Biochemist: The target is the DUF4156 domain-containing protein from Rhodospirillaceae.
Target sequence: MRQGTVMVMAAAVLLVGCGGPRIEWSNERGGIVTYAGSTEEQAMDVADDHCGKSGRKARVSNLNVADAKVTFDCVK
Starting nanobody, numbered sequentially along the chain: QVQLQESGGGLVQAGGSLRLSCAASERIDNLATMGWFRQGPGKEREFAAAITLLFGRTYYADSVKGRFTISRDNDKNTVYLQMNSLKPDDTAVYYCAATLLLSSRYYRRPEKYDYWGQGTQVTVSS

Predicted structure:
């Protein structure tokens, strides 16, 4: 029988998520998404997924193009 | 409360062009998506084109892709649909629609749009 060599692979998980969309701030009523450097699907869906946790939909209340931020409300 | 009003419909020969306009009563720069739907004789209302707020990304039904172009002019509170190479099958009432819903998942679904125009007739003769 041949002994197998155990290879330890150190996976450096560098998920370079620079500029990906993220909720900057939120609660049950809404929040702010920063969308610079993201795809449109990613940016729009982050807010909708957040509101969906409470059975609600994300609705635009303000767009700040200069800062690449969209403010959203969670509505029924 | 946003009101939408279409214009630019009419009768055109096959192979011709029309430009539809959709004027909004308020600023459109907070509408998450605006789009065009159409309803042909005896058919259900179907998606034609949409344009999004964030990056101005455009989406088209396969039946119109390459022939129709949607655009926005936020300063004029207006969305346009340039229709080229028109076919008799493009004959329909064209509706402008808008939604405040912030999602890439809904642009084809007419039931997700909050505001609708009254429609403008486009007739393409053979």
């Amino acid at each position: 029988m041949r002994q197998g060599t155990v290879m330890v692979m150190a996976a450096a998980v560098l998920l370079v998520g620079c500029g990906g969309p993220r909720i900057e701030w939120s609660n049950e009523r809404g929040g702010i998404v920063t969308y610079a450097g993201s795809t449109e699907e990613q940016a729009m869906d982050v807010a909708d997924d957040h509101c969906g946790k409470s059975g609600r939909k994300a609705r635009v209340s303000n767009l700040n193009v200069a800062d690449a931020k969209v403010t959203f409300d969670c509505v029924k | 409360q946003v009101q939408l009003q279409e214009s630019g419909g009419g009768l055109v020969q096959a192979g011709g062009s029309l430009r539809l306009s959709c004027a909004a009563s308020e600023r459109i720069d907070n509408l998450a998506t605006m789009g065009w739907f159409r309803q042909g004789p005896g058919k259900e209302r179907e998606f034609a084109a949409a344009i999004t707020l964030l990056f101005g990304r455009t989406y088209y039904a396969d039946s119109v892709k390459g022939r129709f172009t949607i655009s926005r002019d936020n300063d004029k509170n207006t969305v346009y649909l340039q229709m080229n190479s028109l076919k008799p099958d493009d004959t329909a009432v064209y509706y402008c629609a808008a939604t405040l819903l912030l999602s890439s998942r809904y642009y084809r679904r007419p039931e997700k749009y909050d505001y609708w125009g009254q429609g403008t007739q486009v007739t393409v003769s053979s």
Both the complexes and the verdicts on binding here come from computed structures and the scores of their interfaces, not from experiments. In the first round, T52S alters CDR2. What does T52 do beforehand, and how does serine fare?

Structural biologist: In the parent sequence, T52 hydrogen-bonds to target E40 and rests against it. The replacement is predicted to be damaging, so T52 stays. S52 has no settled position in the model, so its contacts can't be read. Serine keeps the hydroxyl but loses a methyl group, and reduced packing may be part of the cost.

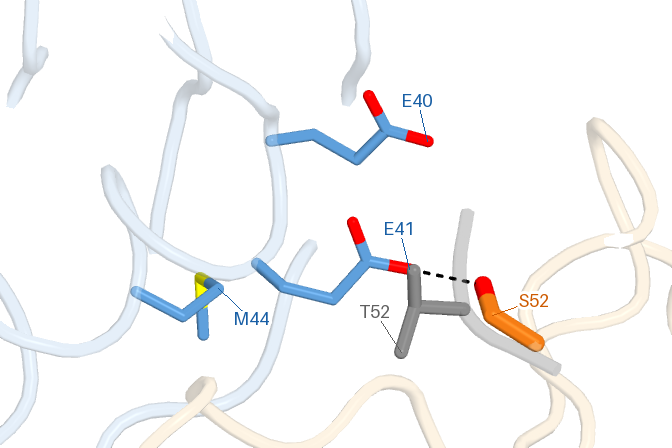
T52S, with the old side chain in gray, the new one in orange and target residues E40, E41 and M44 in blue. The close-ups each come from a single predicted structure, whose polar contacts are dashed; the text counts only contacts that most of the models share.

Biochemist: T33A is in CDR1. What does the threonine contribute, and what follows from trimming it?

Structural biologist: T33 only grazes target M44. The replacement is predicted to be advantageous, and A33 is carried forward. Alanine itself makes no steady contact with the target. Elsewhere, binder L54 now reaches L63 and V65, and Y59 lies against E41, while T52 loses its contacts with E40 and L53 loses L63. Perhaps the smaller side chain lets the neighboring loops settle differently, but these mixed changes don't fully explain the gain.

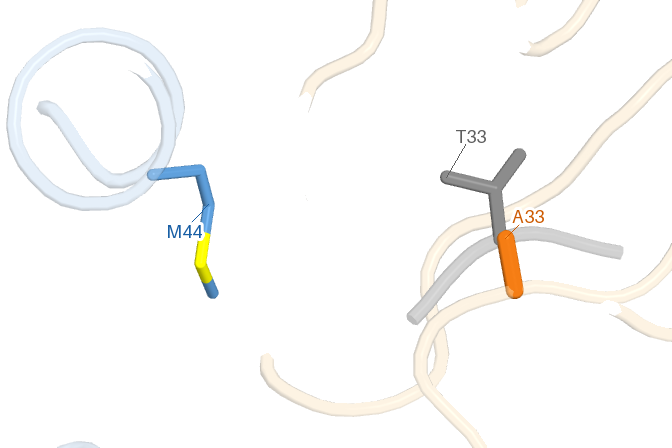
T33A beside target residue M44.

Biochemist: Next is K112E, in CDR3. What surrounds that lysine?

Structural biologist: K112 sits near target K57, so two positive charges face each other. Predicted affinity increases with glutamate, and E112 joins the parent sequence. It forms a salt bridge with K57, and T52 regains its hydrogen bond to E40, though L54 gives up L63 and V65. Turning a repulsion into an attraction is the likely reason.

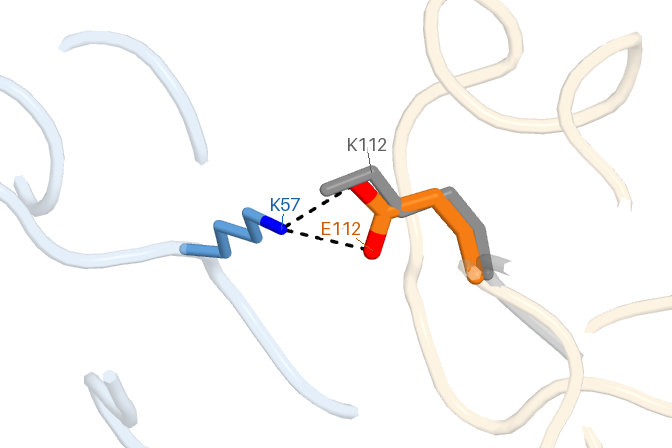
K112E beside target residue K57.

Biochemist: And E112Y, which puts an aromatic residue at the same position?

Structural biologist: The parent's E112 holds that salt bridge with K57. Predicted affinity decreases with tyrosine, so glutamate remains. Y112 still lies against K57, but an uncharged ring probably can't make up for the lost charge pairing.

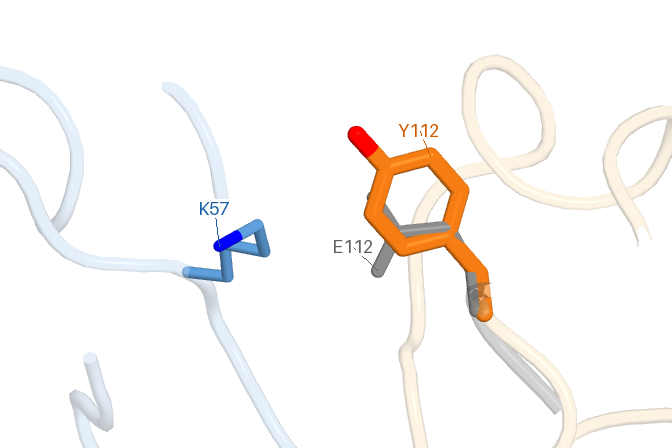
E112Y beside target residue K57.

Biochemist: Consider R105E, also in CDR3. What is the arginine touching?

Structural biologist: R105 forms salt bridges with three acidic target residues, D45, D48 and D49. Its replacement is predicted to be severely damaging, and arginine is kept. E105 ends up near D48, negative against negative. L102 also loses its contact with V70 and S103 its hydrogen bond to D45, while F55 gains only a contact with T39. Charge repulsion is the plain inference.

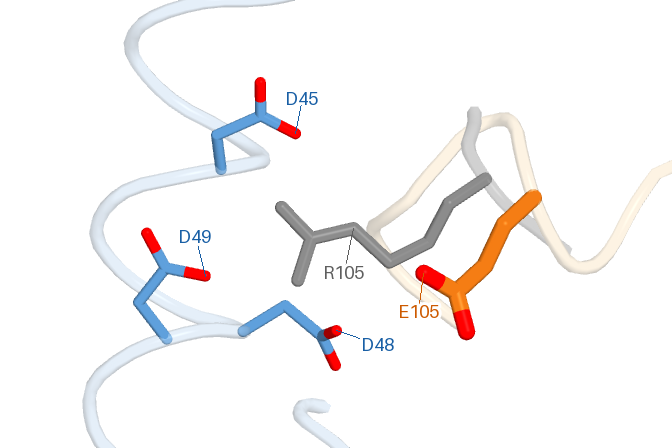
R105E beside target residues D45, D48 and D49.

Biochemist: What about R105Q, which is neutral rather than negative?

Structural biologist: The same three salt bridges are at stake. This too is predicted to be strongly damaging, and R105 stays. Q105 manages a hydrogen bond to D48 and nothing more. Removing the repulsion is apparently not enough; this acidic patch seems to need a positive charge.

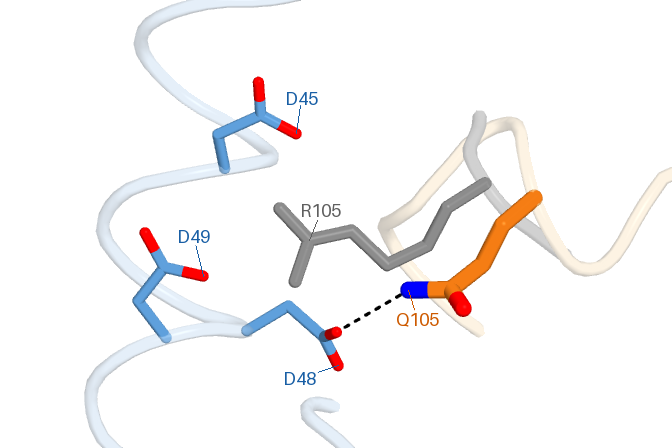
R105Q beside target residues D45, D48 and D49.

Biochemist: S103K would bring another positive charge toward those aspartates. What does the serine do now?

Structural biologist: S103 hydrogen-bonds to target D45 and nestles against D48. Despite the apparently favorable charge, predicted affinity decreases sharply, and serine is retained. The model doesn't place K103 reliably, so no new contact can be claimed. Lysine is much longer than serine, and a spot that suits a small side chain may not accommodate it.

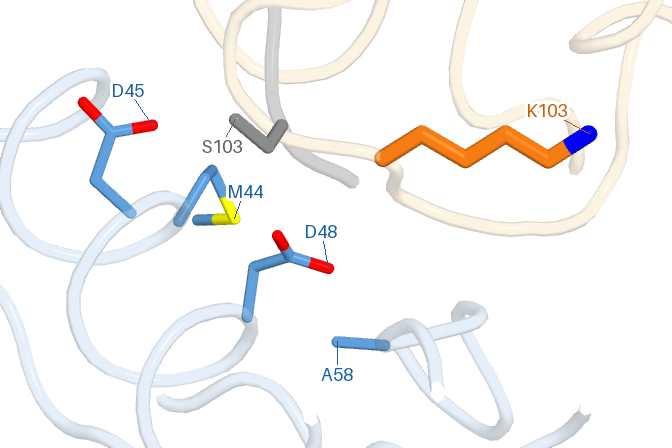
S103K laid onto the earlier design's pose, with target residues M44, D45, D48 and A58.

Biochemist: The next round pairs that lysine with a change at a neighboring position: L100N/S103K. What does L100 do?

Structural biologist: L100 lies against target R59 and V60, and its backbone pairs with the backbone of V60. S103 has the role just described. The pair is predicted to be highly damaging, and neither replacement is kept. Neither new side chain has a dependable position. S103K alone is already very unfavorable, so this round can't tell us what asparagine does at position 100.

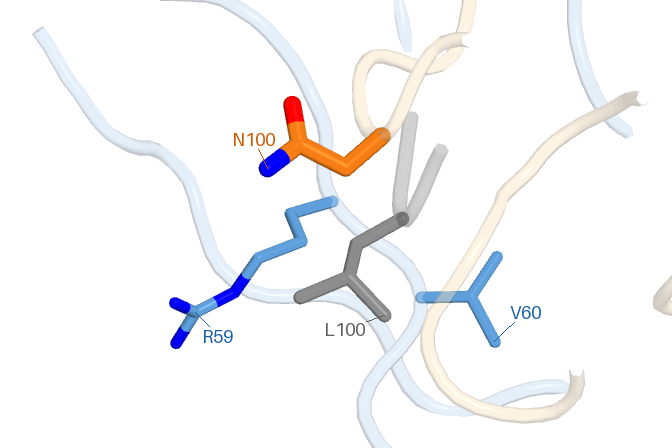
L100N beside target residues R59 and V60.

Biochemist: N30W/Y59H changes CDR1 and CDR2 together. Are those two residues doing much?

Structural biologist: Not in the parent model: N30 skims V60, S61 and N62, and Y59 makes slight contact with E41. Even so, the pair is predicted to be greatly damaging and is dropped. W30 finds no steady partner, and H59 touches E41 as lightly as tyrosine did. L54 gains L63, but S104 loses its hydrogen bond to E41 and R105 its salt bridge with D45. Those losses may account for some of the drop, but the blame can't be divided between the two replacements.

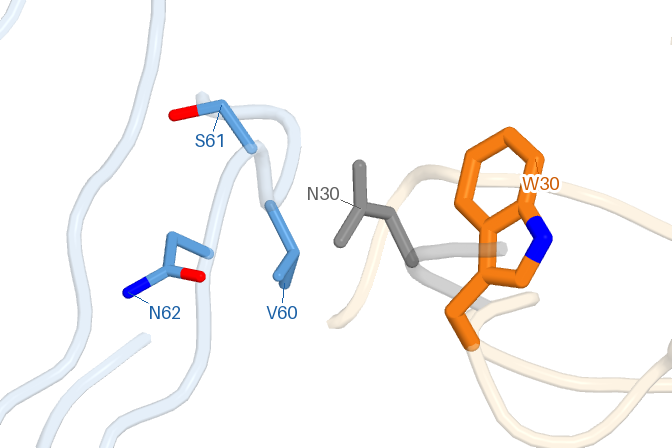
N30W beside target residues V60, S61 and N62.

Biochemist: Now a larger hydrophobic residue in CDR3: L102W. Where does the leucine sit?

Structural biologist: L102 is among target residues M44, A58, R59, V60 and V70, and its backbone pairs with that of A58. Tryptophan is predicted to be severely damaging, so L102 remains. W102 has no trustworthy placement. Its bulk is the likeliest problem, since the surroundings already fit a leucine.

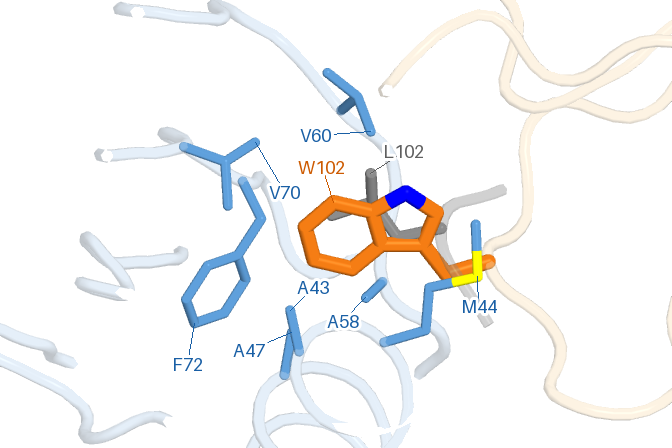
L102W beside target residues A43, M44, A47, A58, V60, V70 and F72.

Biochemist: Y106F removes a single hydroxyl. What does the tyrosine touch?

Structural biologist: Y106 hydrogen-bonds to target D48 and also lies against D48 and K57. Predicted affinity falls steeply without the hydroxyl, and tyrosine stays. F106 keeps only K57. Nearby, S103 loses its hydrogen bond to D45, and R105 loses its salt bridges with D45 and D49; Y107 gains M44. Phenylalanine can't replace the polar contact with D48, and that loss may loosen the rest of the acidic-patch network.

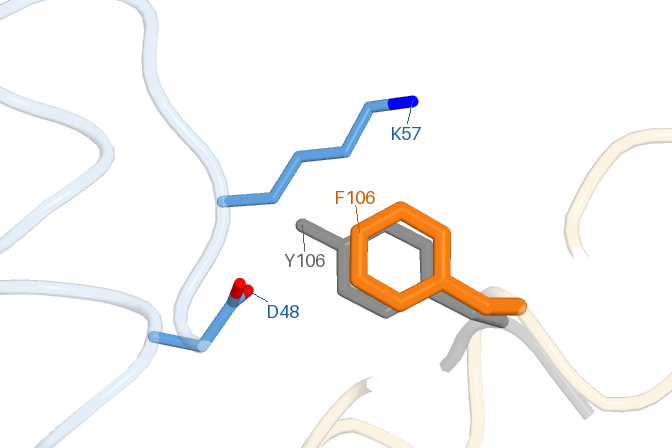
Y106F beside target residues D48 and K57.

Biochemist: Back to CDR2 with R57Y. The arginine has two glutamates nearby; does it use them?

Structural biologist: Only weakly in the current parent sequence, where R57 just brushes E40 and E41. Tyrosine is predicted to be tolerated, with essentially no change, so it isn't carried forward. Y57 hydrogen-bonds to E40 and lies against E41, L54 gains L63, and Y59 gains a hydrogen bond to E41. Against that, T52 loses its hydrogen bond to E40 and L54 its contact with Y35. The gains and losses may roughly cancel.

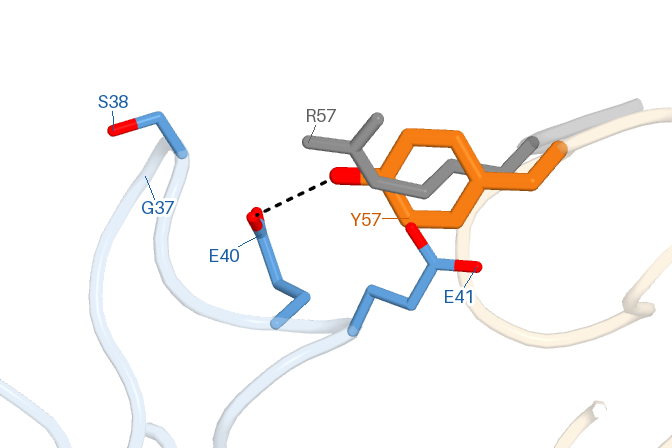
R57Y beside target residues G37, S38, E40 and E41.

Biochemist: L100T tests position 100 by itself. What becomes of leucine's contacts there?

Structural biologist: L100 packs against R59 and V60 and pairs with V60 through its backbone. Threonine is also predicted to be tolerated, at about the parent's level, and leucine stays. T100 keeps the backbone pairing and exchanges greasy contact for a hydrogen bond to R59. L54 gains L63, Y59 a hydrogen bond to E41, and D114 a salt bridge with R59, yet the prediction doesn't improve. Retaining the backbone pairing may be why the swap costs so little.

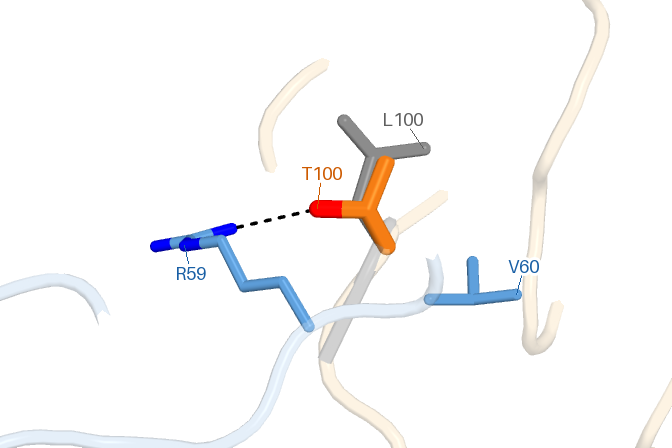
L100T beside target residues R59 and V60.

Biochemist: R57H offers a different ring at position 57. How does it compare with the arginine that brushes E40 and E41?

Structural biologist: It is predicted to be advantageous, and H57 enters the parent sequence. The histidine rests against E40, while L54 gains L63 and F55 gains M44. T52 again loses its hydrogen bond to E40, and L54 loses Y35. A compact ring may suit this spot better than a long, flexible arginine, but the contacts don't show why histidine outdoes tyrosine.

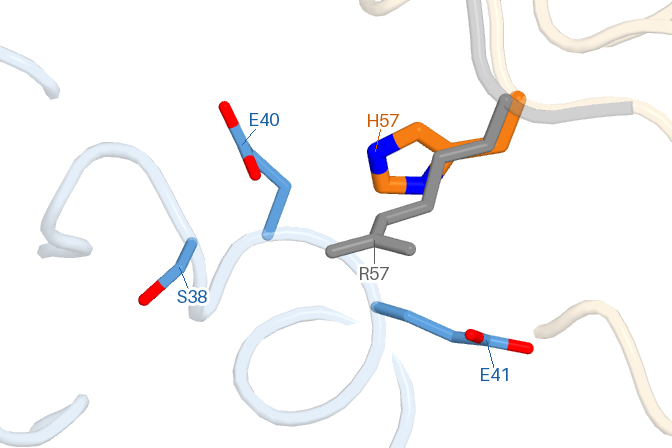
R57H beside target residues S38, E40 and E41.

Biochemist: T52S returns, this time with a partner: T52S/L100Q. What are the two parent residues doing now?

Structural biologist: T52 no longer has a steady target contact, and L100 touches R59 while pairing with V60 through its backbone. Together, the replacements are predicted to be advantageous, and both are carried forward. S52 has no steady contact either, whereas Q100 preserves both of leucine's interactions. A32 gains V60, F55 gains L63, and H57 gains a hydrogen bond to E40; S104 loses its hydrogen bond to E41. With T52 already disengaged, serine may have less to lose than before, but the benefit can't be assigned to either replacement.

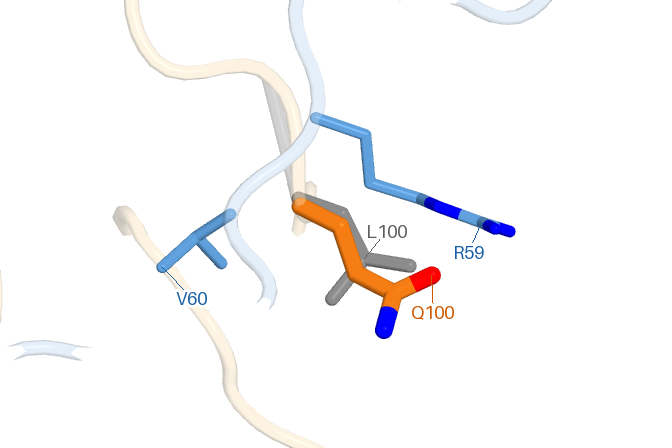
L100Q beside target residues R59 and V60.

Biochemist: F55W/S103Y enlarges two side chains at once. What do they start with?

Structural biologist: F55 is in contact with Y35, E40, M44 and L63, and S103 has its hydrogen bond to D45 and its contact with D48. The pair is predicted to be profoundly damaging, so both originals stay. Neither W55 nor Y103 is placed reliably. Excess bulk is a reasonable suspicion, but the two effects can't be separated.

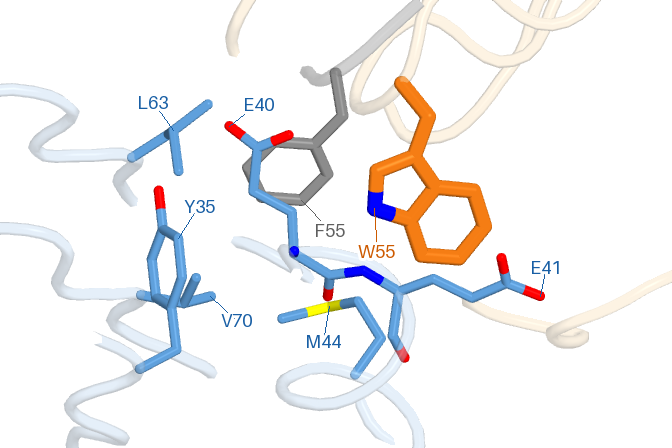
F55W beside target residues Y35, E40, E41, M44, L63 and V70.

Biochemist: Which sequence stands as the overall best, then?

Structural biologist: The one carrying T33A, K112E, R57H and T52S/L100Q. Its predicted affinity is far better than that of the starting nanobody, and its interface is modelled with confidence, though whether it really binds is unknown.
Best design: QVQLQESGGGLVQAGGSLRLSCAASERIDNLAAMGWFRQGPGKEREFAAAISLLFGHTYYADSVKGRFTISRDNDKNTVYLQMNSLKPDDTAVYYCAATQLLSSRYYRRPEEYDYWGQGTQVTVSS

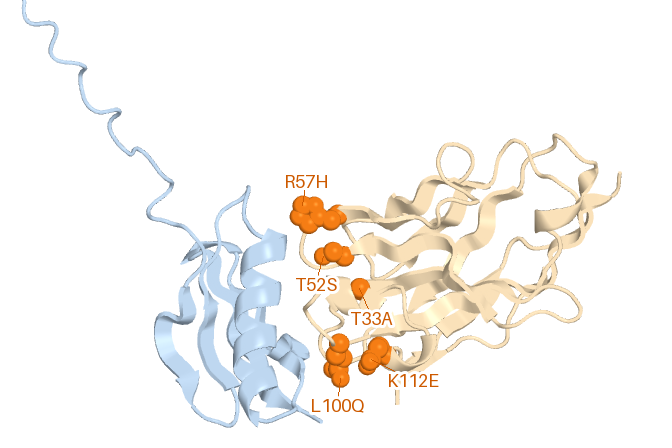
The whole final complex, with the target in pale blue, the binder in pale orange and the side chains that differ from the start as orange spheres.

Biochemist: So what does this target want from a binder?

Structural biologist: The predictions favor a CDR3 that matches its charges and fills its greasy patch without crowding it. Position 105 needs a positive arginine for D45, D48 and D49; neither a neutral nor a negative substitute suffices. Position 106 needs tyrosine's hydroxyl as well as its ring. Position 103 favors small, polar serine: lysine fails alone, and tyrosine fails in a pair. Position 102 calls for leucine among M44, A58, V60 and V70, not tryptophan. Position 112 favors a negative charge facing K57.

Position 100 is more forgiving. Threonine is tolerated and glutamine appears in a favorable pair, both with the backbone pairing to V60 intact. In CDR2, histidine is the best residue tried at 57, and phenylalanine at 55 fills a pocket-like cluster of contacts, though tryptophan there was tried only alongside S103Y. Serine at 52 depends on context, alanine at 33 helps without touching the target, and positions 30 and 59 remain unresolved. Above all, avoid negative charge near the aspartates, positive charge beside K57, and bulk where a small or snug side chain already fits.